User: What surface does this 79-residue minibinder cover on its target, an ABM domain-containing protein?
Target sequence: MVVVVSNRIPVAKGSEEEFERRWKNRKWTIASHPGFIRTEVLKPVKADHHIVVTHWQTMKNFEDWTNSDAFMQSHANSPPREAYSGPSKLEIHEIIAER
Starting binder: SNTPADYNAMEERFKKLPDAELRRIIVKHKAEDARLEALLAEAIAAGGPDTPRSKDLQRQIEHVGMVLVLARYPKNGPQ

Predicted starting complex, target first:
């Protein structure tokens, strides 16, 4: 069943442009992972968080991604703590309807 | 338990754990996942994927997978 994974990221005031620049310039190694469908990075218009959204064919595909070397490498170069105003929150949903 | 509220509480607890404790959780649950996958393969071969035993093993595997995701996902990390 297709799952939607949303990482809600509280970007600190003044860090928004650098956060967005890092995502716009990111090498998308995730795109070659089995079961990857797509990703979107969302800028708040009326919200407190940026959101990184990924879509997967199955929950197992996402689990396998989190266990991969590519996932670990993407976190080795994380921005400094000052770039965030708090902890991120992970949300996982199943799609029950789409057109 | 396996409710969305239970997993939200687990995420909050894991964010407070030392990295060494998270590594121990990961090692333990990777071993449990391998054990459950082997049992599920046997149950499917014996009676198919829709028996009560196969469905219960599938639920256990899903739970273990979620524990692993939450233990691996960075406390402050974007991807």
């Amino acid at each position: 069943m297709v799952v939607v994974v949303s990482n809600r990221i509280p970007v600190a005031k003044g860090s928004e442009e650098e956060f967005e620049r890092r995502w716009k310039n990111r090498k998308w190694t995730i795109a070659s992972h089995p079961g990857f469908i797509r990703t979107e990075v969302l800028k708040p218009v009326k919200a407190d968080h940026h959101i990184v959204v990924t879509h997967w064919q199955t929950m197992k595909n996402f689990e396998d991604w989190t266990n991969s070397d590519a996932f670990m490498q993407s976190h080795a170069n994380s921005p400094p703590r000052e770039a965030y105003s708090g902890p991120s929150k992970l949300e996982i949903h199943e799609i029950i309807a789409e057109r | 338990s396996n409710t969305p509220a239970d997993y939200n509480a687990m995420e909050e607890r894991f964010k407070k754990l030392p990295d060494a404790e998270l590594r121990r959780i990961i090692v333990k649950h990777k071993a449990e996942d391998a054990r459950l996958e082997a049992l599920l393969a046997e149950a499917i071969a014996a009676g198919g994927p829709d028996t009560p035993r196969s469905k219960d093993l599938q639920r256990q595997i899903e739970h273990v997978g979620m524990v692993l995701v939450l233990a691996r996902y960075p406390k402050n990390g974007p991807q």

Expert: It covers a patch where the target's strands meet its helices. Binder helix 1 lies by target K89 and L90, helix 3 runs across target M59, I92, F62 and F71, and the tail reaches target H75 and Y84. All structures and binding effects here are computed, not measured. Each mutant is compared with the baseline, the best binder so far.

User: Is E11R/E37D/V69E a neutral change to the binder?

Expert: No, it's predicted to be highly detrimental, and no reliable complex emerges. Binder E11 forms a salt bridge with target K89, which arginine would likely repel. V69E puts charge beside target F62 and E63, while E37D alters a residue that only grazes target K60. The swaps' effects can't be separated here.

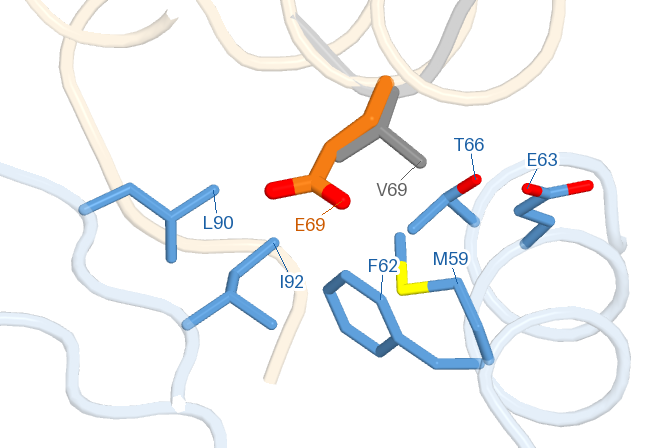
V69E laid onto the baseline pose near target F62 and E63, with the old side chain gray, the new one orange and target residues blue. Only one of the repeated predictions is pictured each time, with dashes for its possible hydrogen bonds; only those that persist from model to model count as bonds in the text.

User: Is this binder improved by E11M/P74K/N76S?

Expert: It appears not; predicted binding worsens greatly, with no dependable pose. Methionine cannot form a salt bridge with target K89, and lysine replaces a proline resting against target F71 and H75. Binder N76 has little contact to lose.

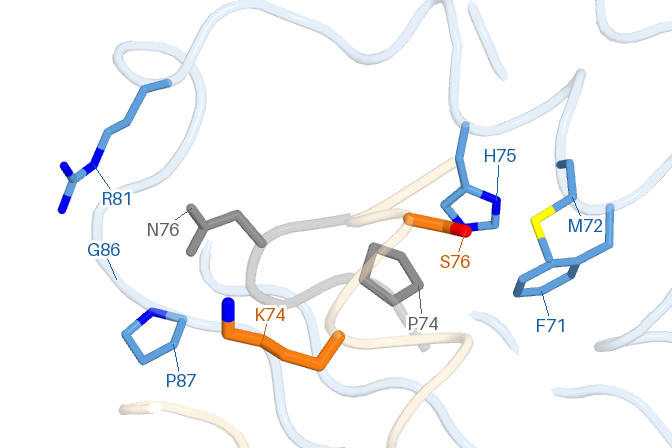
N76S and P74K laid onto the baseline pose, with target F71, H75, R81 and P87.

User: Does binding survive N76Y intact?

Expert: Yes, and it's predicted to improve. The asparagine only skims a target loop, whereas tyrosine lies against target R81, Y84, G86 and P87 and hydrogen-bonds to R81. Binder P78 also gains target W23. The larger ring probably fills unused space. This mutant becomes the baseline.

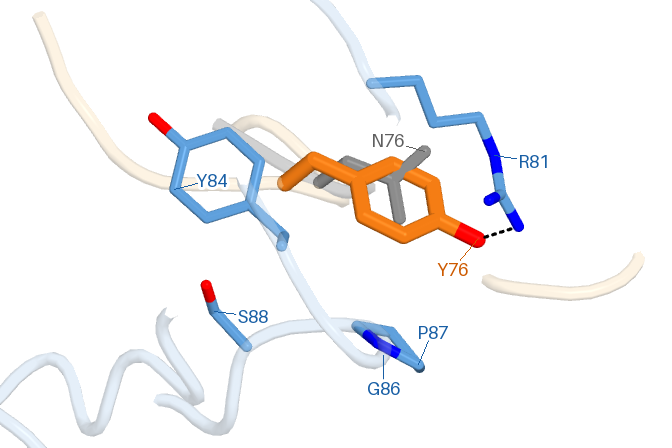
N76Y with target R81, Y84, G86 and P87.

User: Could E11Y weaken the interaction with the target?

Expert: Yes, it likely weakens it greatly. Tyrosine touches target L90 but gives up the glutamate's salt bridge to K89 and hydrogen bond to the L90 backbone. The pose shifts, and binder N8 loses its bond to target K89. Those polar links seem to hold helix 1 in place.

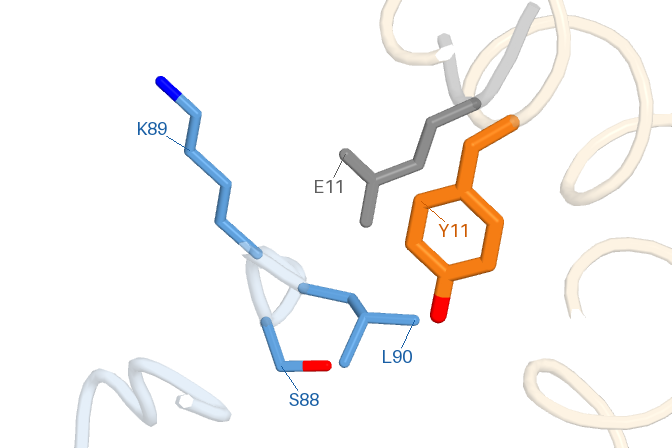
E11Y with target S88, K89 and L90.

User: Is R72Q/G77S/P78A neutral as far as binding goes?

Expert: No, the predicted loss is large. Binder Q72 touches target T66 but lacks the arginine's hydrogen bond to N67. Binder S77 bonds to target N7, replacing the glycine's backbone bond to S88, and binder A78 loses the proline's contact with target I9 and W23. Any of these could contribute.

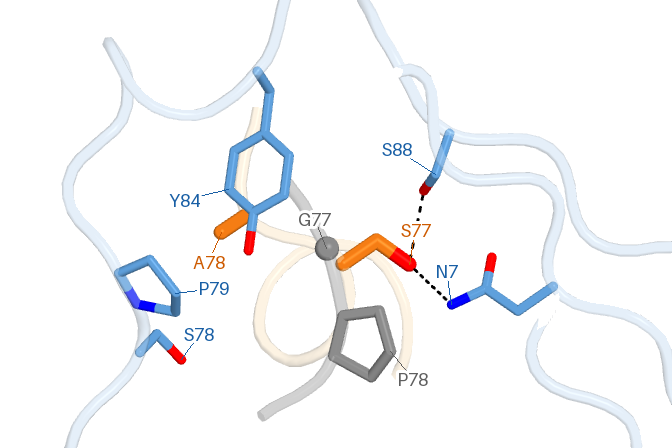
P78A and G77S, with the old binder laid onto the new pose, near target N7, S78, Y84 and S88.

User: Does E37Q/G65E/R72M make a better binder?

Expert: It appears not; computed binding worsens. Binder E65 gains a salt bridge with target K60 but sits near the like-charged E63. Binder M72 trades the hydrogen bond to target N67 for contact with target F71 and M72, and binder P74 loses target F71 and H75. Binder position 37 stays marginal.

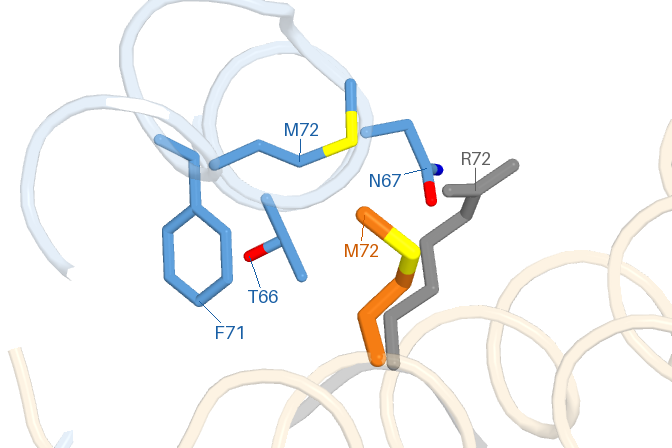
R72M with target T66, N67, F71 and M72.

User: Does binding come through E11G intact?

Expert: No, it's predicted to weaken sharply. Glycine keeps none of the glutamate's links to target K89 and L90, and binder N8 again loses K89. Since both a large ring and no side chain fare badly, the acid itself probably matters, though glycine may also loosen the helix.

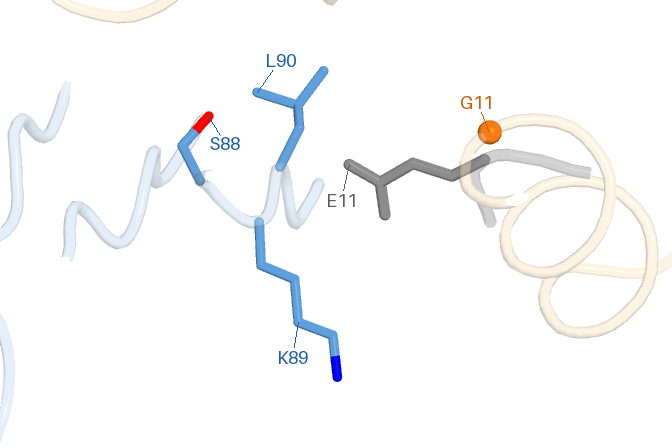
E11G with target S88, K89 and L90.

User: Could E11K/V69L/Y76I weaken the interaction?

Expert: Yes, likely by a lot, and no trustworthy pose is found. Lysine would face target K89 with the same charge, leucine adds bulk by target F62, and isoleucine cannot make the tyrosine's hydrogen bond to target R81. Losing binder E11 may be enough by itself.

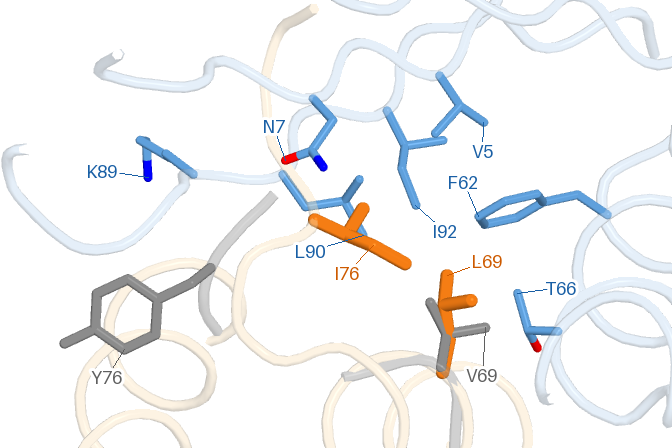
Y76I and V69L laid onto the baseline pose, with target N7, F62, T66 and L90.

User: Is L70N/R72A/Y73I a neutral change?

Expert: No, it's predicted to be very damaging, leaving the binder's placement uncertain. Binder Y73 nestles among target N7, F62, T66, F71 and L90, a largely hydrophobic pocket that isoleucine may fill poorly. But alanine also removes the bond to target N67, and asparagine makes binder position 70, just by target L90, polar.

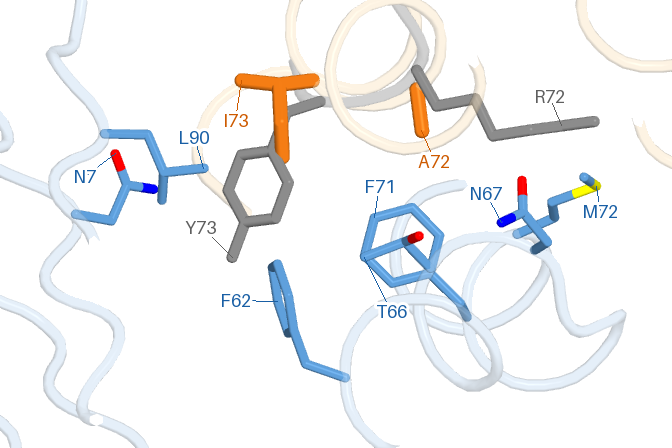
Y73I and R72A with target F62, T66, N67, F71 and L90.

User: Is the binder improved by E11R/Y76R/Q79D?

Expert: It appears not; predicted binding falls steeply, without a credible complex. The new arginines would put positive charge near target K89 and R81, where the baseline has favorable bonds. Aspartate replaces a glutamine that touches target H75 and bonds to R26 through the backbone; its own effect is unclear.

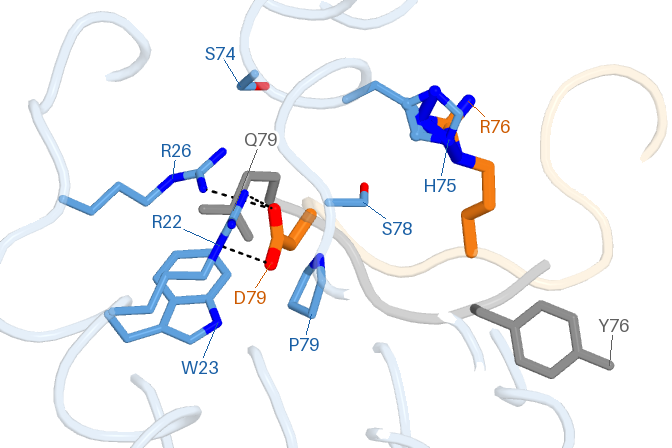
Q79D and Y76R with target R22, W23, R26 and H75.

User: Does binding survive V69E alone?

Expert: No, it's predicted to weaken drastically, and the binder finds no convincing position. Valine sits against target F62 and E63. Glutamate would probably bury a charge beside an aromatic ring and another acid.

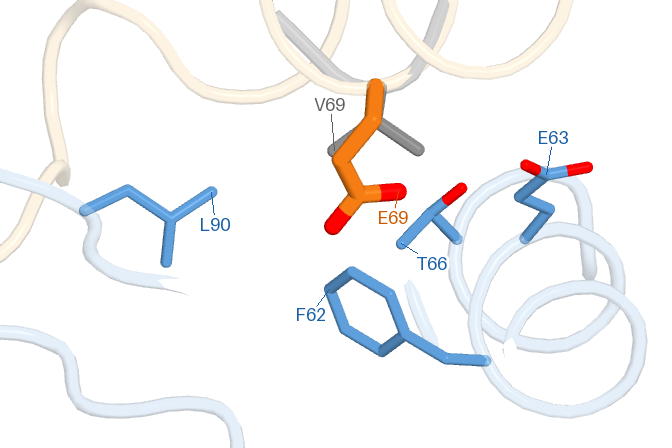
V69E laid onto the baseline pose, with target F62, E63, T66 and L90.

User: Could N8E/G65N/L70M weaken the interaction?

Expert: Yes, it likely does. Binder E8 turns a hydrogen bond with target K89 into a salt bridge, but binder E11 loses its own, so the acids may compete for one lysine. Binder N65 settles against target E63, and M70 loses the leucine's faint contact with target L90.

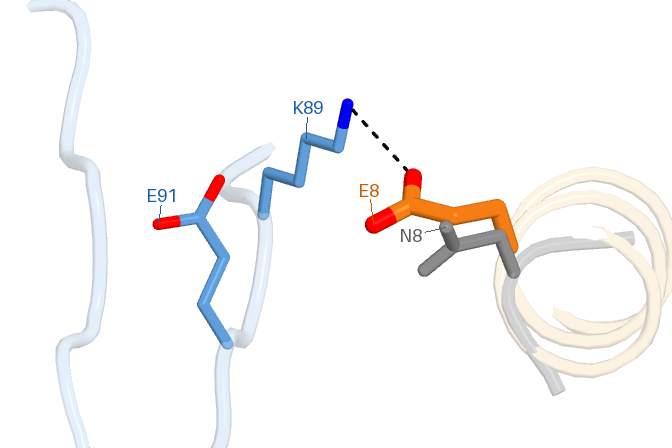
N8E with target K89 and E91.

User: Is K28F/G65R/Q79F neutral for binding?

Expert: No, it's predicted to be beneficial. Binder F79 gives up the glutamine's links to target R26 and H75, lies against W23, W65 and S74, and makes a backbone bond to N7. Binder R65 meets target E63, though near the positive K60, and binder position 28 stays off the interface. Aromatic packing is a plausible cause, but no swap is isolated. All three join the baseline.

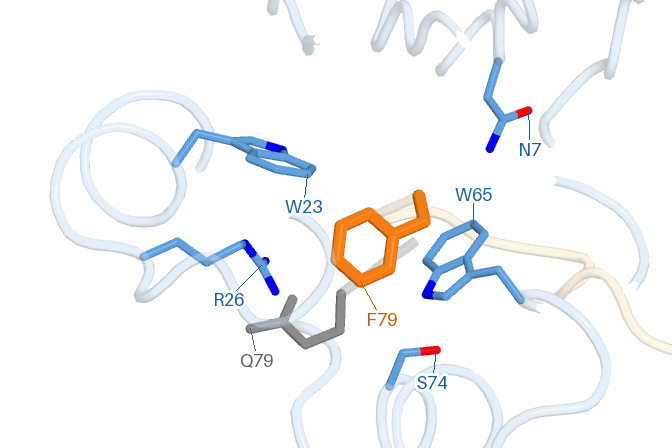
Q79F, with the old binder laid onto the new pose, among target N7, W23, W65 and S74.

User: Is this binder improved by Y73F/G77F/F79Q?

Expert: It appears not; modelled binding worsens. Binder F73 keeps the tyrosine's contacts, but F77 loses the glycine's backbone bond to target S88, and Q79 only brushes the area around target W23 where phenylalanine sits closely. That points tentatively to the tail.

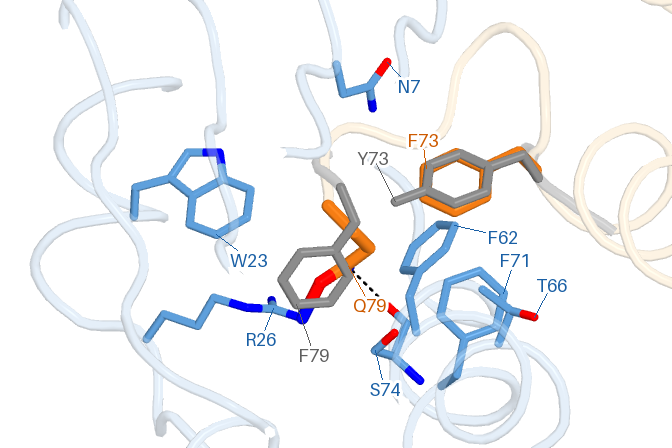
F79Q and Y73F with target N7, W23, F62 and F71.

User: Does binding survive K30M/R72N/Y76H intact?

Expert: No, the predicted weakening is severe, and no pose is reliable. Binder R72 lies along target T66 and N67, and Y76 covers target R81, Y84, G86 and P87, so smaller side chains may cover less of both patches. Binder K30 only grazes target N67.

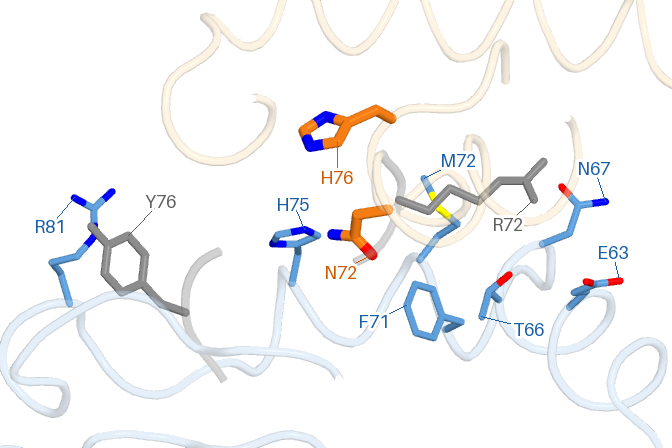
Y76H and R72N laid onto the baseline pose, with target T66, N67, F71 and R81.

User: Could K30I/R72N/P74H weaken the interaction?

Expert: Yes, it likely weakens it. Binder N72 keeps the hydrogen bond to target N67 but loses the arginine's packing, H74 loses the proline's contact with target H75, and I30 makes no lasting contact. Binder Y76 moves from target R81 toward F71, M72 and H75. A pose persists, so R72N need not abolish one.

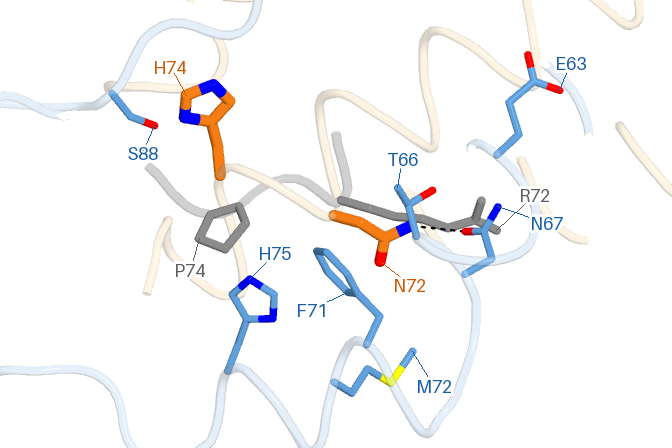
R72N and P74H with target T66, N67, H75 and S88.

User: Is M66Y a neutral change?

Expert: No, it's predicted to be strongly detrimental. Both side chains touch target M59 and I92, so the contacts don't explain it. Perhaps a rigid ring fits less well than flexible methionine.

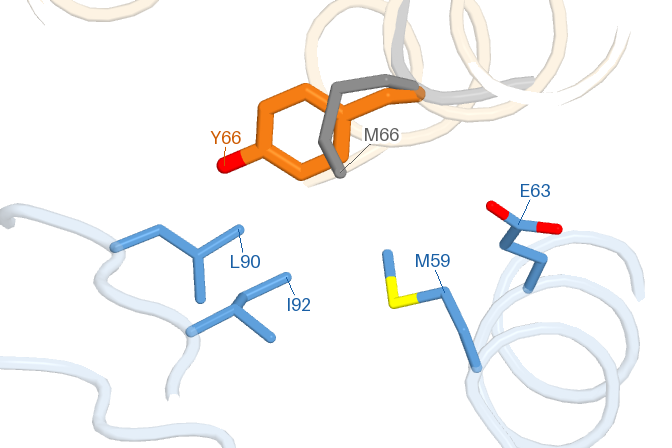
M66Y with target M59, E63, L90 and I92.

User: Is the binder improved by K15N/Y73F/P74A?

Expert: It appears so in the predictions. Binder N15 keeps target P87 but loses the bond to the S88 backbone, F73 keeps the pocket except for target T66, and A74 lets go of target H75. Meanwhile binder Y76 gains target F71, M72 and a backbone bond to H75. A similar move occurs in weaker mutants, so the contacts don't settle the cause. All three swaps are carried forward.

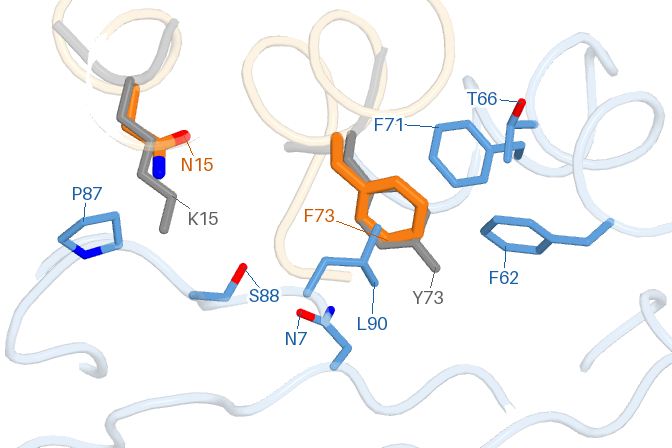
Y73F and K15N with target F62, F71, P87, S88 and L90.

User: Does binding survive Y76M intact?

Expert: Yes, it's predicted to stay about the same. Methionine covers target F71, M72 and H75 as tyrosine does, and binder G77 takes over the backbone bond to H75. In this pose, hydrophobic bulk seems sufficient. The baseline keeps Y76.

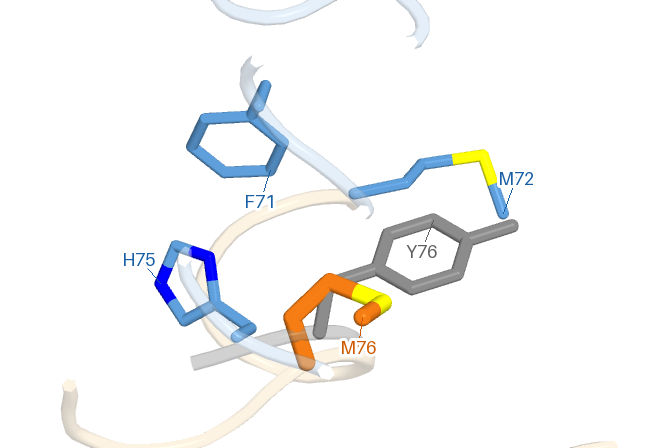
Y76M with target F71, M72 and H75.

User: Which binder comes out best overall?

Expert: The one carrying K15N/K28F/G65R/Y73F/P74A/N76Y/Q79F. It is predicted to bind far better than the start, and its interface is modelled with confidence.
Its sequence is SNTPADYNAMEERFNKLPDAELRRIIVFHKAEDARLEALLAEAIAAGGPDTPRSKDLQRQIEHVRMVLVLARFAKYGPF

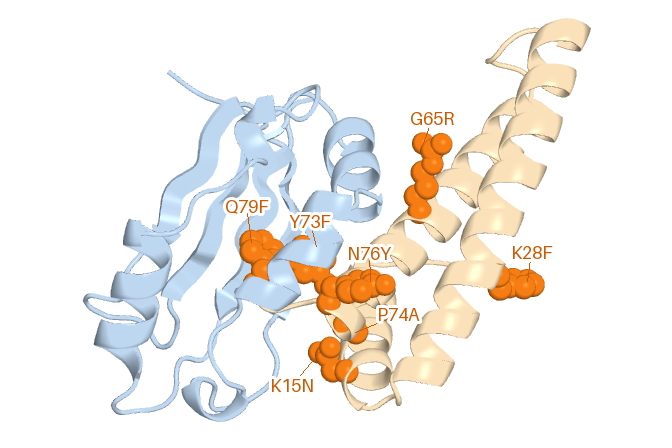
The final complex, with the target pale blue, the binder pale orange and side chains that differ from the start as orange spheres.

User: What does this target want from a binder?

Expert: The predictions favor glutamate at binder position 11, bonded to target K89 and the L90 backbone, with binder N8 alongside. On helix 3 they favor methionine at 66 against target I92, valine at 69 against target F62 and E63, and an aromatic ring at 73 between target F62, F71 and L90. Binder position 76 suits a large side chain, tyrosine or methionine, over target F71, M72 and H75.

On evidence from combined swaps only, they also favor binder R72 along target T66 and N67, and a tail with G77, P78 against target I9 and Y84, and F79 among target W23, W28 and W65.

The clearest things to avoid are replacing binder E11, an acid at 69 and tyrosine at 66. A competing acid at binder position 8 is also suspect.